# Mutating a minibinder against APEX1, step by step

APEX1 is a DNA repair nuclease and redox regulator. The version used here comes from a flowering plant, and the sequence may cover just one domain. The binding site consists mostly of β-strands and their adjoining loops, which offer backbone hydrogen bonds alongside many hydrophobic side chains.

Target sequence: MKDLEKFKPVILTGDLNCAHQEIDIFNPAGNRRSAGFTDEERQSFESNFLLRGFVDTFRKQHPGVVAYTYWGYRHGGRKTNKGWRLDYFLVSESIADKVYDSYILPDVIGSDHCPIGLILNL

Starting design, an 88-residue minibinder: NRLLRRLRRQERFLIRFIEMARGNRRIQRILRRILRRVRRRIRRVERGEESDDDEAEAAASRLNLRPYGGEARTVVDERGLVITFQAR

In silico complex, binder last:
């Protein structure tokens, strides 16, 4: 049954509690030691996912777009767009070219996180 | 008919996803295109025209969806898979 695992691509989605790159967080210089943006957490994100054949679908499809999935409730985080991209769709490299869209819905209010979505062209 | 019931559930989920995407016209356009495909398949099934293409369903069953820290929902049609995620 090991061979079935080789042919079964993975879609990992979730609040991974890490903003991967500087573009994924407001004020990266001021947050170098903040939980979710430490060097250790970002390196762990890379070694556990990206170096193991996962693709950050939003960043691949929108390489220069500043967009966030989380805003703290402190005094106007959403109003000032002081956000973090903490929620991801990571997919196996084998299906990355089937991603039609990877997107964020920042206008959906009701939580400190907004929803994200993935559309695969199978 | 199991297939018809599944397609009707997918139709309902897509309507909800379109509502969630209010304010994002690009995403709504994509989701409405998928909804139209699901509705065309519903009509074919209702007319007794068998679809011999289960490719999208088979492809979806070959995927391992792993949500973490929240809920994921899926809709599958003949040509595509739509997944949404909301943290906690």
């Amino acid at each position: 049954m090991k061979d079935l695992e080789k042919f079964k691509p993975v879609i990992l989605t979730g609040d991974l509690n890490c903003a991967h790159q500087e573009i994924d967080i407001f004020n990266p210089a001021g947050n170098r030691r903040s939980a979710g943006f430490t060097d250790e957490e970002r390196q762990s994100f890379e070694s556990n996912f990206l170096l193991r054949g996962f693709v950050d679908t939003f960043r691949k499809q929108h390489p220069g777009v500043v967009a966030y999935t989380y805003w703290g409730y402190r005094h106007g985080g959403r109003k000032t767009n002081k956000g973090w991209r903490l929620d991801y769709f990571l997919v196996s490299e084998s299906i990355a070219d089937k991603v039609y869209d990877s997107y964020i819905l920042p206008d959906v209010i009701g939580s400190d996180h907004c929803p994200i979505g993935l559309i695969l062209n199978l | 008919n199991r297939l018809l019931r599944r397609l009707r559930r997918q139709e309902r989920f897509l309507i909800r996803f379109i509502e969630m995407a209010r304010g994002n016209r690009r995403i709504q356009r994509i989701l409405r295109r998928i909804l139209r495909r699901v509705r065309r398949r519903i009509r074919r099934v209702e007319r007794g025209e068998e679809s011999d293409d289960d490719e999208a369903e088979a492809a979806a069953s070959r995927l391992n969806l792993r949500p973490y820290g929240g809920e994921a929902r899926t809709v599958v049609d003949e040509r595509g898979l739509v997944i949404t995620f909301q943290a906690r």

The binder lays its first strand along target residues Pro9 to Asp15, and its third strand along target residues Ile116 to Leu122. Its second helix rests against the target's Tyr100, Asp101 and Tyr103.

Each step makes one mutation in the working design, the best binder so far. All structures and binding outcomes here are computer predictions, not measurements.

## Step 1: Gly80Phe

Gly80, in the binder's third strand, only grazes target Leu120 and Leu122. Gly80Phe is predicted to disfavor complex formation. The variant cannot be placed reliably on the target, so there are no contacts to interpret. Perhaps this spot needs glycine's small size or backbone freedom.

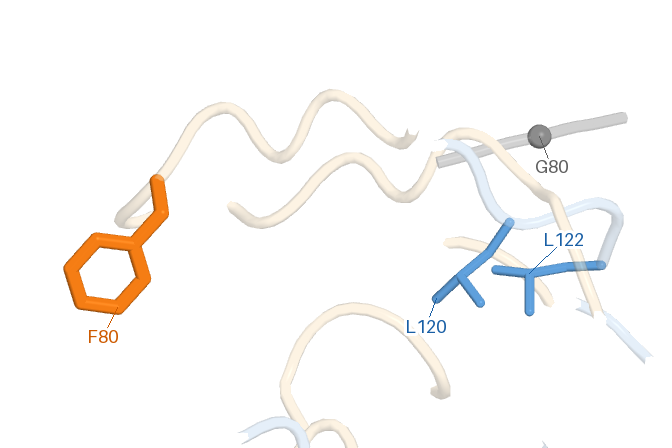
Gly80Phe laid onto the earlier pose, with the old residue in gray, the new one in orange, and target Leu120 and Leu122 in blue. These views use one predicted model apiece and draw its polar contacts as dashes; the discussion ignores those that don't recur across predictions.

## Step 2: Arg66Thr

Arg66, in the binder's first strand, forms backbone hydrogen bonds with target Ile11 and Thr13. The computed verdict on Arg66Thr is essentially unchanged binding, so arginine stays.

Threonine suits strands and keeps those bonds, which may explain the tolerance. It also touches target Leu12, and binder Arg79 meets target Ile119. Meanwhile, binder Arg26 and Ile27 lose contact with target Asp101 and Tyr103, respectively.

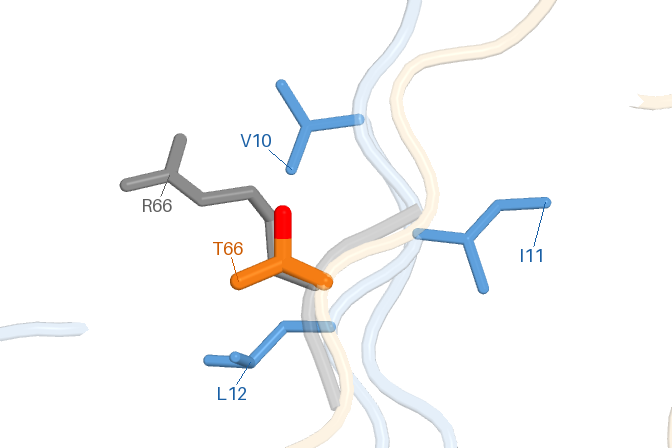
Arg66Thr beside target Val10, Ile11 and Leu12.

## Step 3: Phe85His

Phe85, in the binder's third strand, lies against target Thr13, Gly14, Phe89 and Ile116, and pairs with the backbone of Ile116. The Phe85His variant is predicted to bind more strongly and becomes the working design.

Histidine keeps all of this except the Phe89 contact, while binder Gln86 loses its hydrogen bond to target His113. Those losses do not explain a gain. Possibly a ring with a polar NH better suits a site bordered by target Asp15 and Asp87.

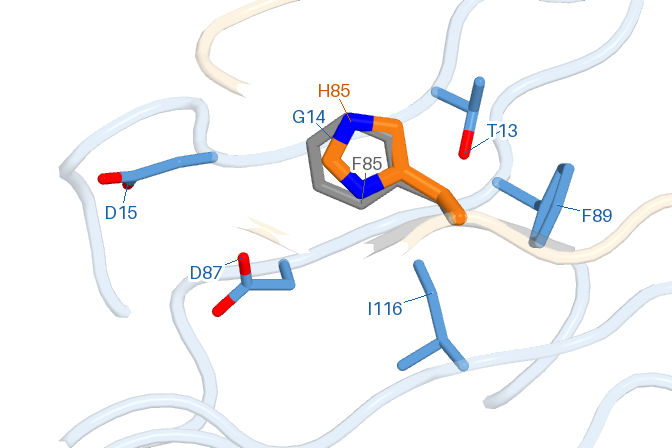
Phe85His among target Thr13, Gly14, Asp15, Asp87, Phe89 and Ile116.

## Step 4: Tyr68Arg

In the binder's first strand, Tyr68 rests on target Leu12 and Leu16 and makes backbone hydrogen bonds with target Thr13 and Asp15. With Tyr68Arg installed, the design is expected to be a far superior binder, and the mutation is carried forward.

Arginine retains the backbone bonds and the Leu12 contact but leaves Leu16, and binder Ile30 parts from target Ile119. The positive charge may complement the nearby target Asp15, although no salt bridge appears to confirm this.

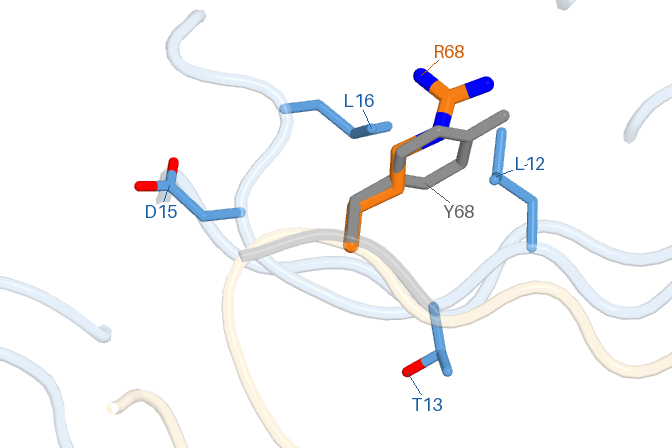
Tyr68Arg with target Leu12, Thr13, Asp15 and Leu16.

## Step 5: Leu81Phe

Leu81, in the binder's third strand, nestles against target Leu120 and Leu122 and pairs with the backbone of Leu120. Grafting Leu81Phe onto the working design greatly loosens its predicted grip.

Phenylalanine merely brushes the leucines, and the backbone bond disappears. Binder Met20, Ile27 and Leu63 also lose contacts. The rigid ring is probably too bulky to let the strand settle.

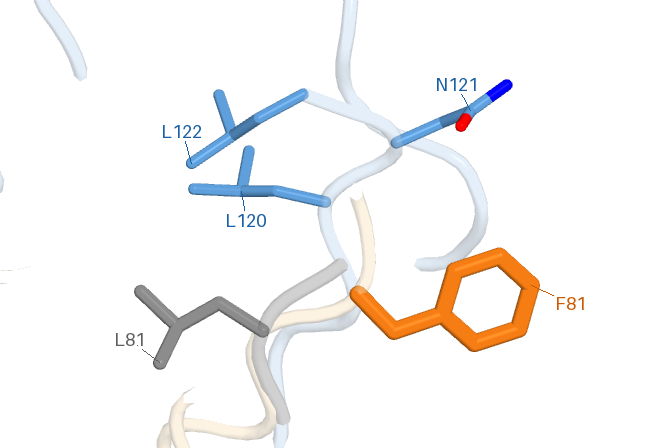
Leu81Phe next to target Leu120, Asn121 and Leu122.

## Step 6: Ile30Met

Ile30, on the binder's second helix, leans on target Tyr100. In the model, Ile30Met strongly disfavors complex formation.

Methionine finds no lasting partner. Binder Arg79 now reaches Tyr100, but binder Arg26 loses its salt bridge and binder Met20 leaves target Val108 and Pro115. Isoleucine's compact, branched shape may seat the helices in a way a flexible chain cannot.

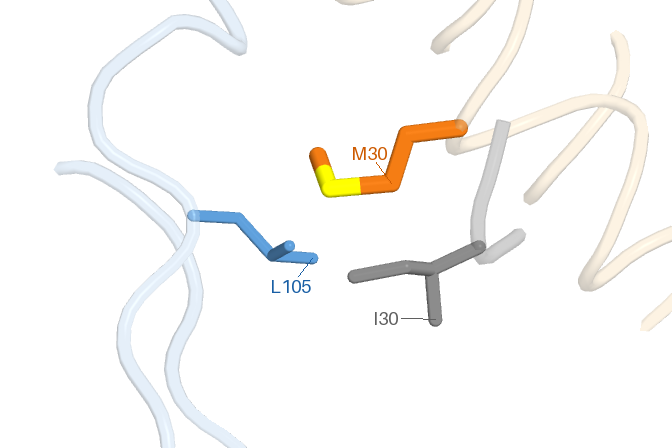
Ile30Met near target Leu105, with the old binder laid onto the new pose.

## Step 7: Ala21Asp

Ala21, on the binder's first helix, makes glancing contact with target Leu105. The predicted verdict on Ala21Asp is sharply reduced binding.

Aspartate holds on to nothing, and its binder neighbor Met20 loses target Leu105, Val108 and Pro115. A charged group is costly to strip of water, so it plausibly keeps the helix off this hydrophobic patch.

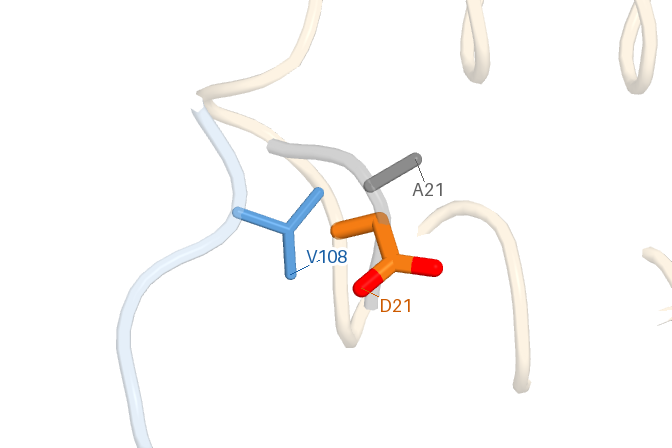
Ala21Asp near target Val108, with the old binder laid onto the new pose.

## Step 8: Arg26His

Arg26, on the binder's second helix, forms a salt bridge with target Asp101. The Arg26His variant is expected to bind less strongly.

Histidine scarcely reaches Asp101, and binder Met20 slips off target Leu105 and Val108. Being shorter and mostly uncharged, histidine is probably a poor substitute in this ion pair.

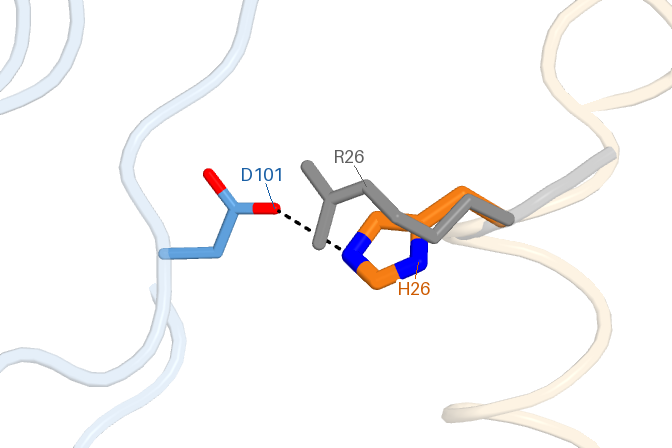
Arg26His with target Asp101.

## Step 9: His85Tyr

Back in the third strand, binder His85 touches target Thr13, Gly14 and Ile116. With His85Tyr installed, the design is predicted to be a far inferior binder.

Tyrosine actually adds contacts, touching target Asp87 and Phe89 and hydrogen bonding to the backbone of target Asp15. Binder Gln86 also regains its bond to target His113. However, binder Arg68 loses its own backbone bond to Asp15, and binder Met20 leaves target Leu105. The hydroxyl may be competing with a more valuable strand pairing.

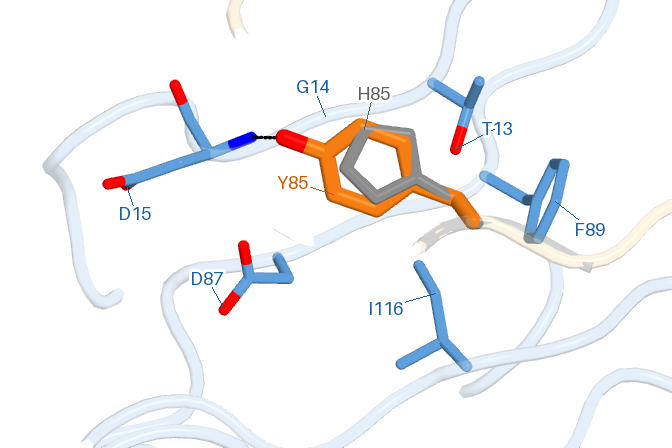
His85Tyr among target Thr13, Gly14, Asp15, Asp87, Phe89 and Ile116.

## Step 10: His85Trp

The working design still has His85 against target Thr13, Gly14 and Ile116, with a backbone bond to the last. Grafting on His85Trp improves its modelled grip, and tryptophan is carried forward.

The larger ring keeps those contacts and extends to target Asp15 and Asp87. Binder Arg68 holds its backbone bonds and gains target Leu16. Like histidine, tryptophan has a ring NH and stays off target Phe89, which both phenylalanine and tyrosine touch. It seems to cover more surface without disturbing the binder's first strand.

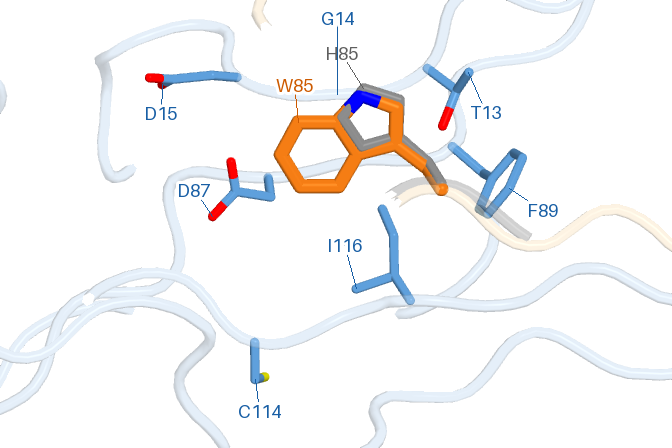
His85Trp among target Thr13, Gly14, Asp15, Asp87, Phe89, Cys114 and Ile116.

## Step 11: Leu81His

Binder Leu81 continues to hold the third strand against target Leu120 and Leu122. Leu81His is computed to weigh heavily against complex formation. No dependable bound arrangement emerges. A flat, polar ring is presumably a poor match for these aliphatic side chains.

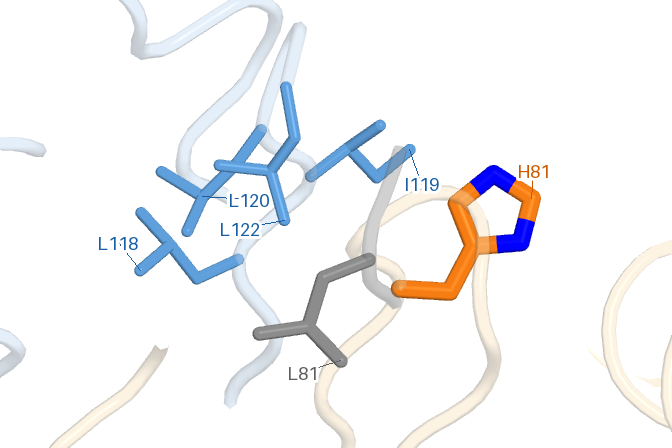
Leu81His with target Leu118, Ile119, Leu120 and Leu122.

## Step 12: Arg66Asp

Binder Arg66 now touches target Leu12 as well as pairing with target Ile11 and Thr13. The modelled verdict on Arg66Asp is greatly reduced binding.

Aspartate keeps these local contacts, and binder Leu63 and Arg79 gain others, but the second helix lets go of target Asp101 and Tyr103. Threonine causes similar losses without a penalty, so contacts alone do not explain the drop. Aspartate's negative charge or its low preference for strands may be responsible.

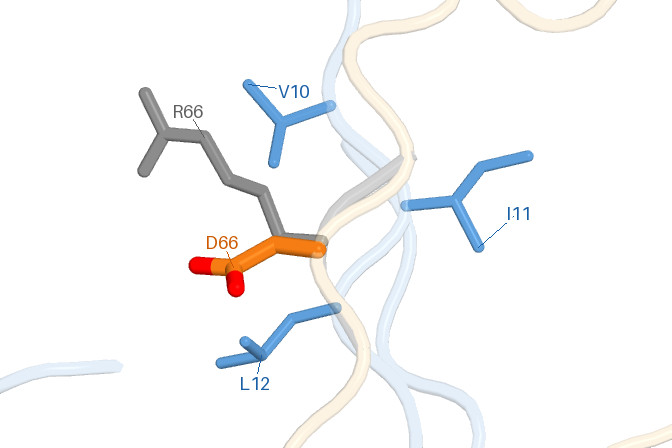
Arg66Asp beside target Val10, Ile11 and Leu12.

## Step 13: Met20Trp

Met20, on the binder's first helix, sits against target Leu105 and Val108. The Met20Trp variant is predicted to bind much less strongly.

Tryptophan makes no stable contact, and binder Arg26 and Ile27 lose their hold on target Asp101 and Tyr103, although binder Arg79 picks up target Tyr100 and Ile119. The ring is probably too large for this spot and displaces the helices.

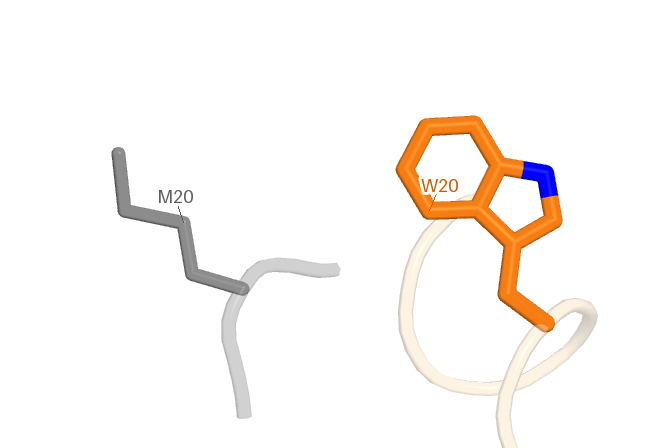
Met20Trp with the old binder laid onto the new pose and no target residue close enough to draw.

## Step 14: Leu63Asn

Leu63, in the loop before the binder's first strand, tucks against target Pro9 and Ile95. With Leu63Asn installed, the design is expected to be a much poorer binder. Its position on the target becomes uncertain. Asparagine is similar in size but polar, which suggests that hydrophobicity matters here.

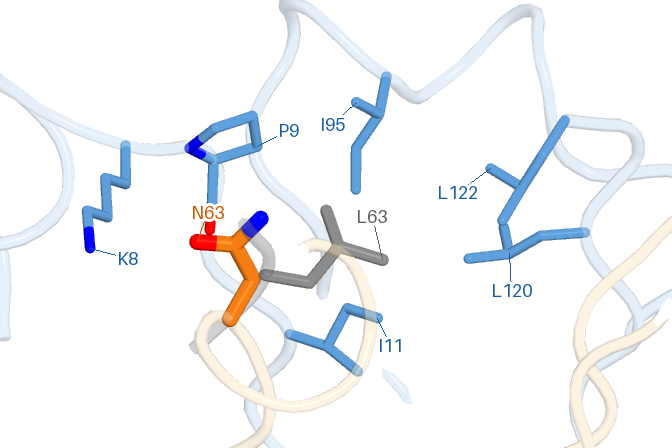
Leu63Asn with target Lys8, Pro9, Ile11, Ile95, Leu120 and Leu122.

## Step 15: Leu81Asp

This mutation puts a negative charge where binder Leu81 meets target Leu120 and Leu122. Grafting Leu81Asp onto the working design severely loosens its computed grip. The model yields no trustworthy complex, likely because the leucines offer nothing to compensate a buried carboxylate.

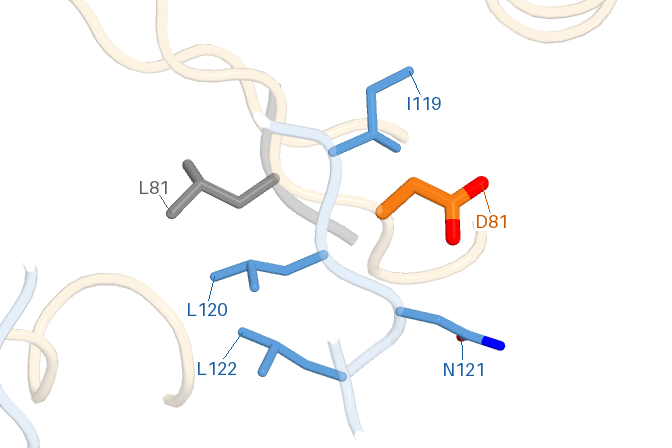
Leu81Asp with target Ile119, Leu120, Asn121 and Leu122.

## Step 16: Leu81Lys

Here a long, positive side chain replaces binder Leu81 against the same target leucines. Leu81Lys is predicted to strongly disfavor complex formation. Again the binder has no convincing placement. With both charges faring badly, the likely problem is the loss of a well-fitted hydrophobic side chain.

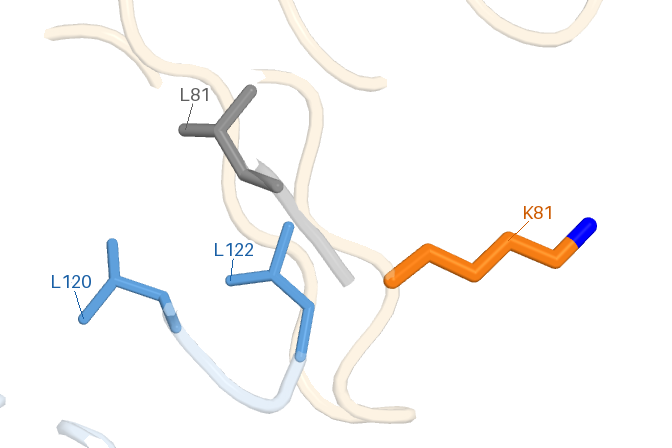
Leu81Lys laid onto the earlier pose, beside target Leu120 and Leu122.

## Step 17: Arg26Asn

Binder Arg26 still bridges from the second helix to target Asp101. The computed verdict on Arg26Asn is much weaker binding.

Asparagine makes no persistent contact, and binder Met20, Ile27 and Ile30 lose target Val108, Tyr103 and Tyr100, respectively. A short, neutral amide apparently cannot tether the helices as arginine does.

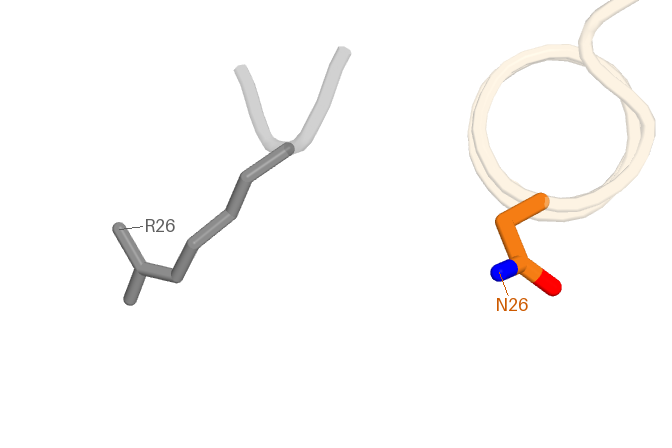
Arg26Asn with the old binder laid onto the new pose and no target residue near enough to show.

## Step 18: Arg68Asp

Binder Arg68 lies on target Leu12 and Leu16 while its backbone pairs with target Thr13 and Asp15. The Arg68Asp variant is expected to bind far less strongly.

The complex is too uncertain to read contacts from. Repulsion from Asp15 is a plausible cause, fitting the predicted order at this position: positive arginine does best, ahead of both neutral tyrosine and negative aspartate.

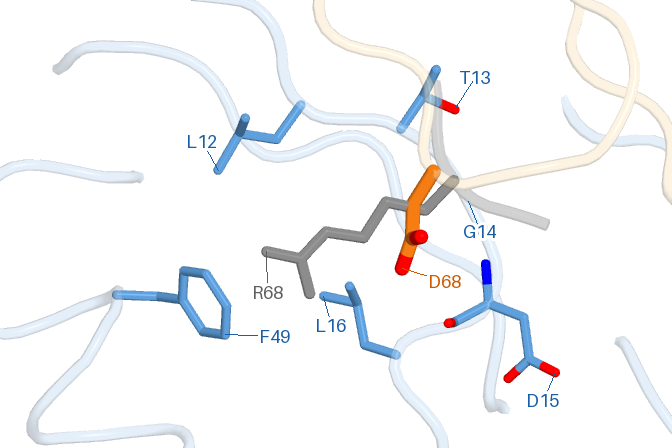
Arg68Asp with target Leu12, Thr13, Gly14, Asp15, Leu16 and Phe49.

## Step 19: Arg26Tyr

This mutation swaps binder Arg26, the salt bridge partner of target Asp101, for an aromatic residue. With Arg26Tyr installed, the design is predicted to be a far weaker binder.

Tyrosine finds no steady partner. Binder Ile27 leaves target Asp101 and Tyr103, and binder Met20 leaves target Val108, while binder Arg79 gains target Ile119. Bulk, it seems, cannot replace positive charge.

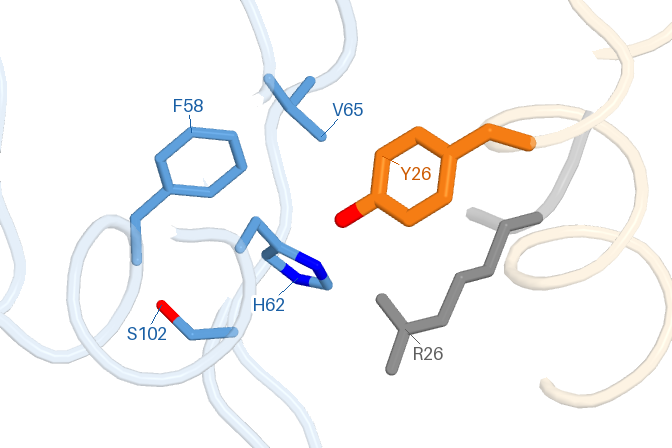
Arg26Tyr with target Phe58, His62, Val65 and Ser102, the old binder laid onto the new pose.

## The final design: Tyr68Arg/Phe85Trp

The best design overall is Tyr68Arg/Phe85Trp, which arrives at tryptophan by way of histidine. It is predicted to bind far better than the starting design, and its interface is modelled with confidence.

Final sequence: NRLLRRLRRQERFLIRFIEMARGNRRIQRILRRILRRVRRRIRRVERGEESDDDEAEAAASRLNLRPRGGEARTVVDERGLVITWQAR

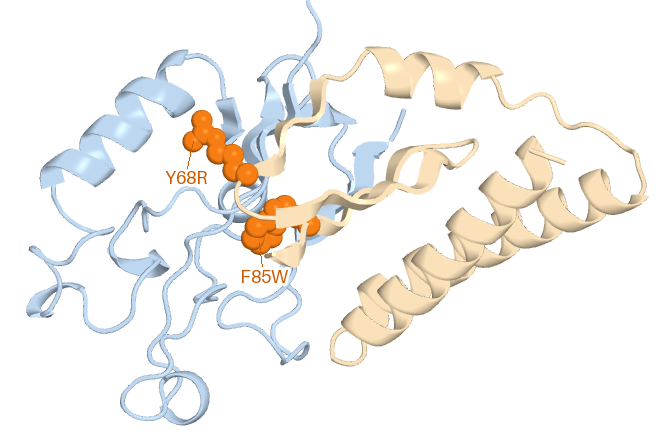
The final complex, with the target in pale blue, the binder in pale orange, and binder Arg68 and Trp85 as orange spheres.

## What this target wants from a binder

The predictions favor an interface built on strand pairing. Binder Asn64, Arg66 and Arg68 bond to the target backbone from Pro9 to Asp15, while binder Arg79, Leu81, Ile83 and Trp85 do the same from target Ile116 to Leu122. The gains come near target Asp15, where the model prefers a long, positive side chain at binder position 68 and an NH-bearing ring, ideally tryptophan, at 85.

Elsewhere, the predictions favor hydrophobic side chains of the right shape: binder Leu81 against target Leu120 and Leu122, binder Leu63 against target Pro9 and Ile95, binder Ile30 against target Tyr100, and binder Met20 against target Leu105 and Val108. Binder Arg26, facing target Asp101, outperforms every replacement tried.

On the binder, the predictions argue against aspartate at 21, 66 or 68, polar side chains at 63 or 81, large rings at 20, 80 or 81, and methionine at 30. They also disfavor tyrosine at 85, a reminder that extra local contacts may be a poor trade when they come at the expense of a neighboring strand.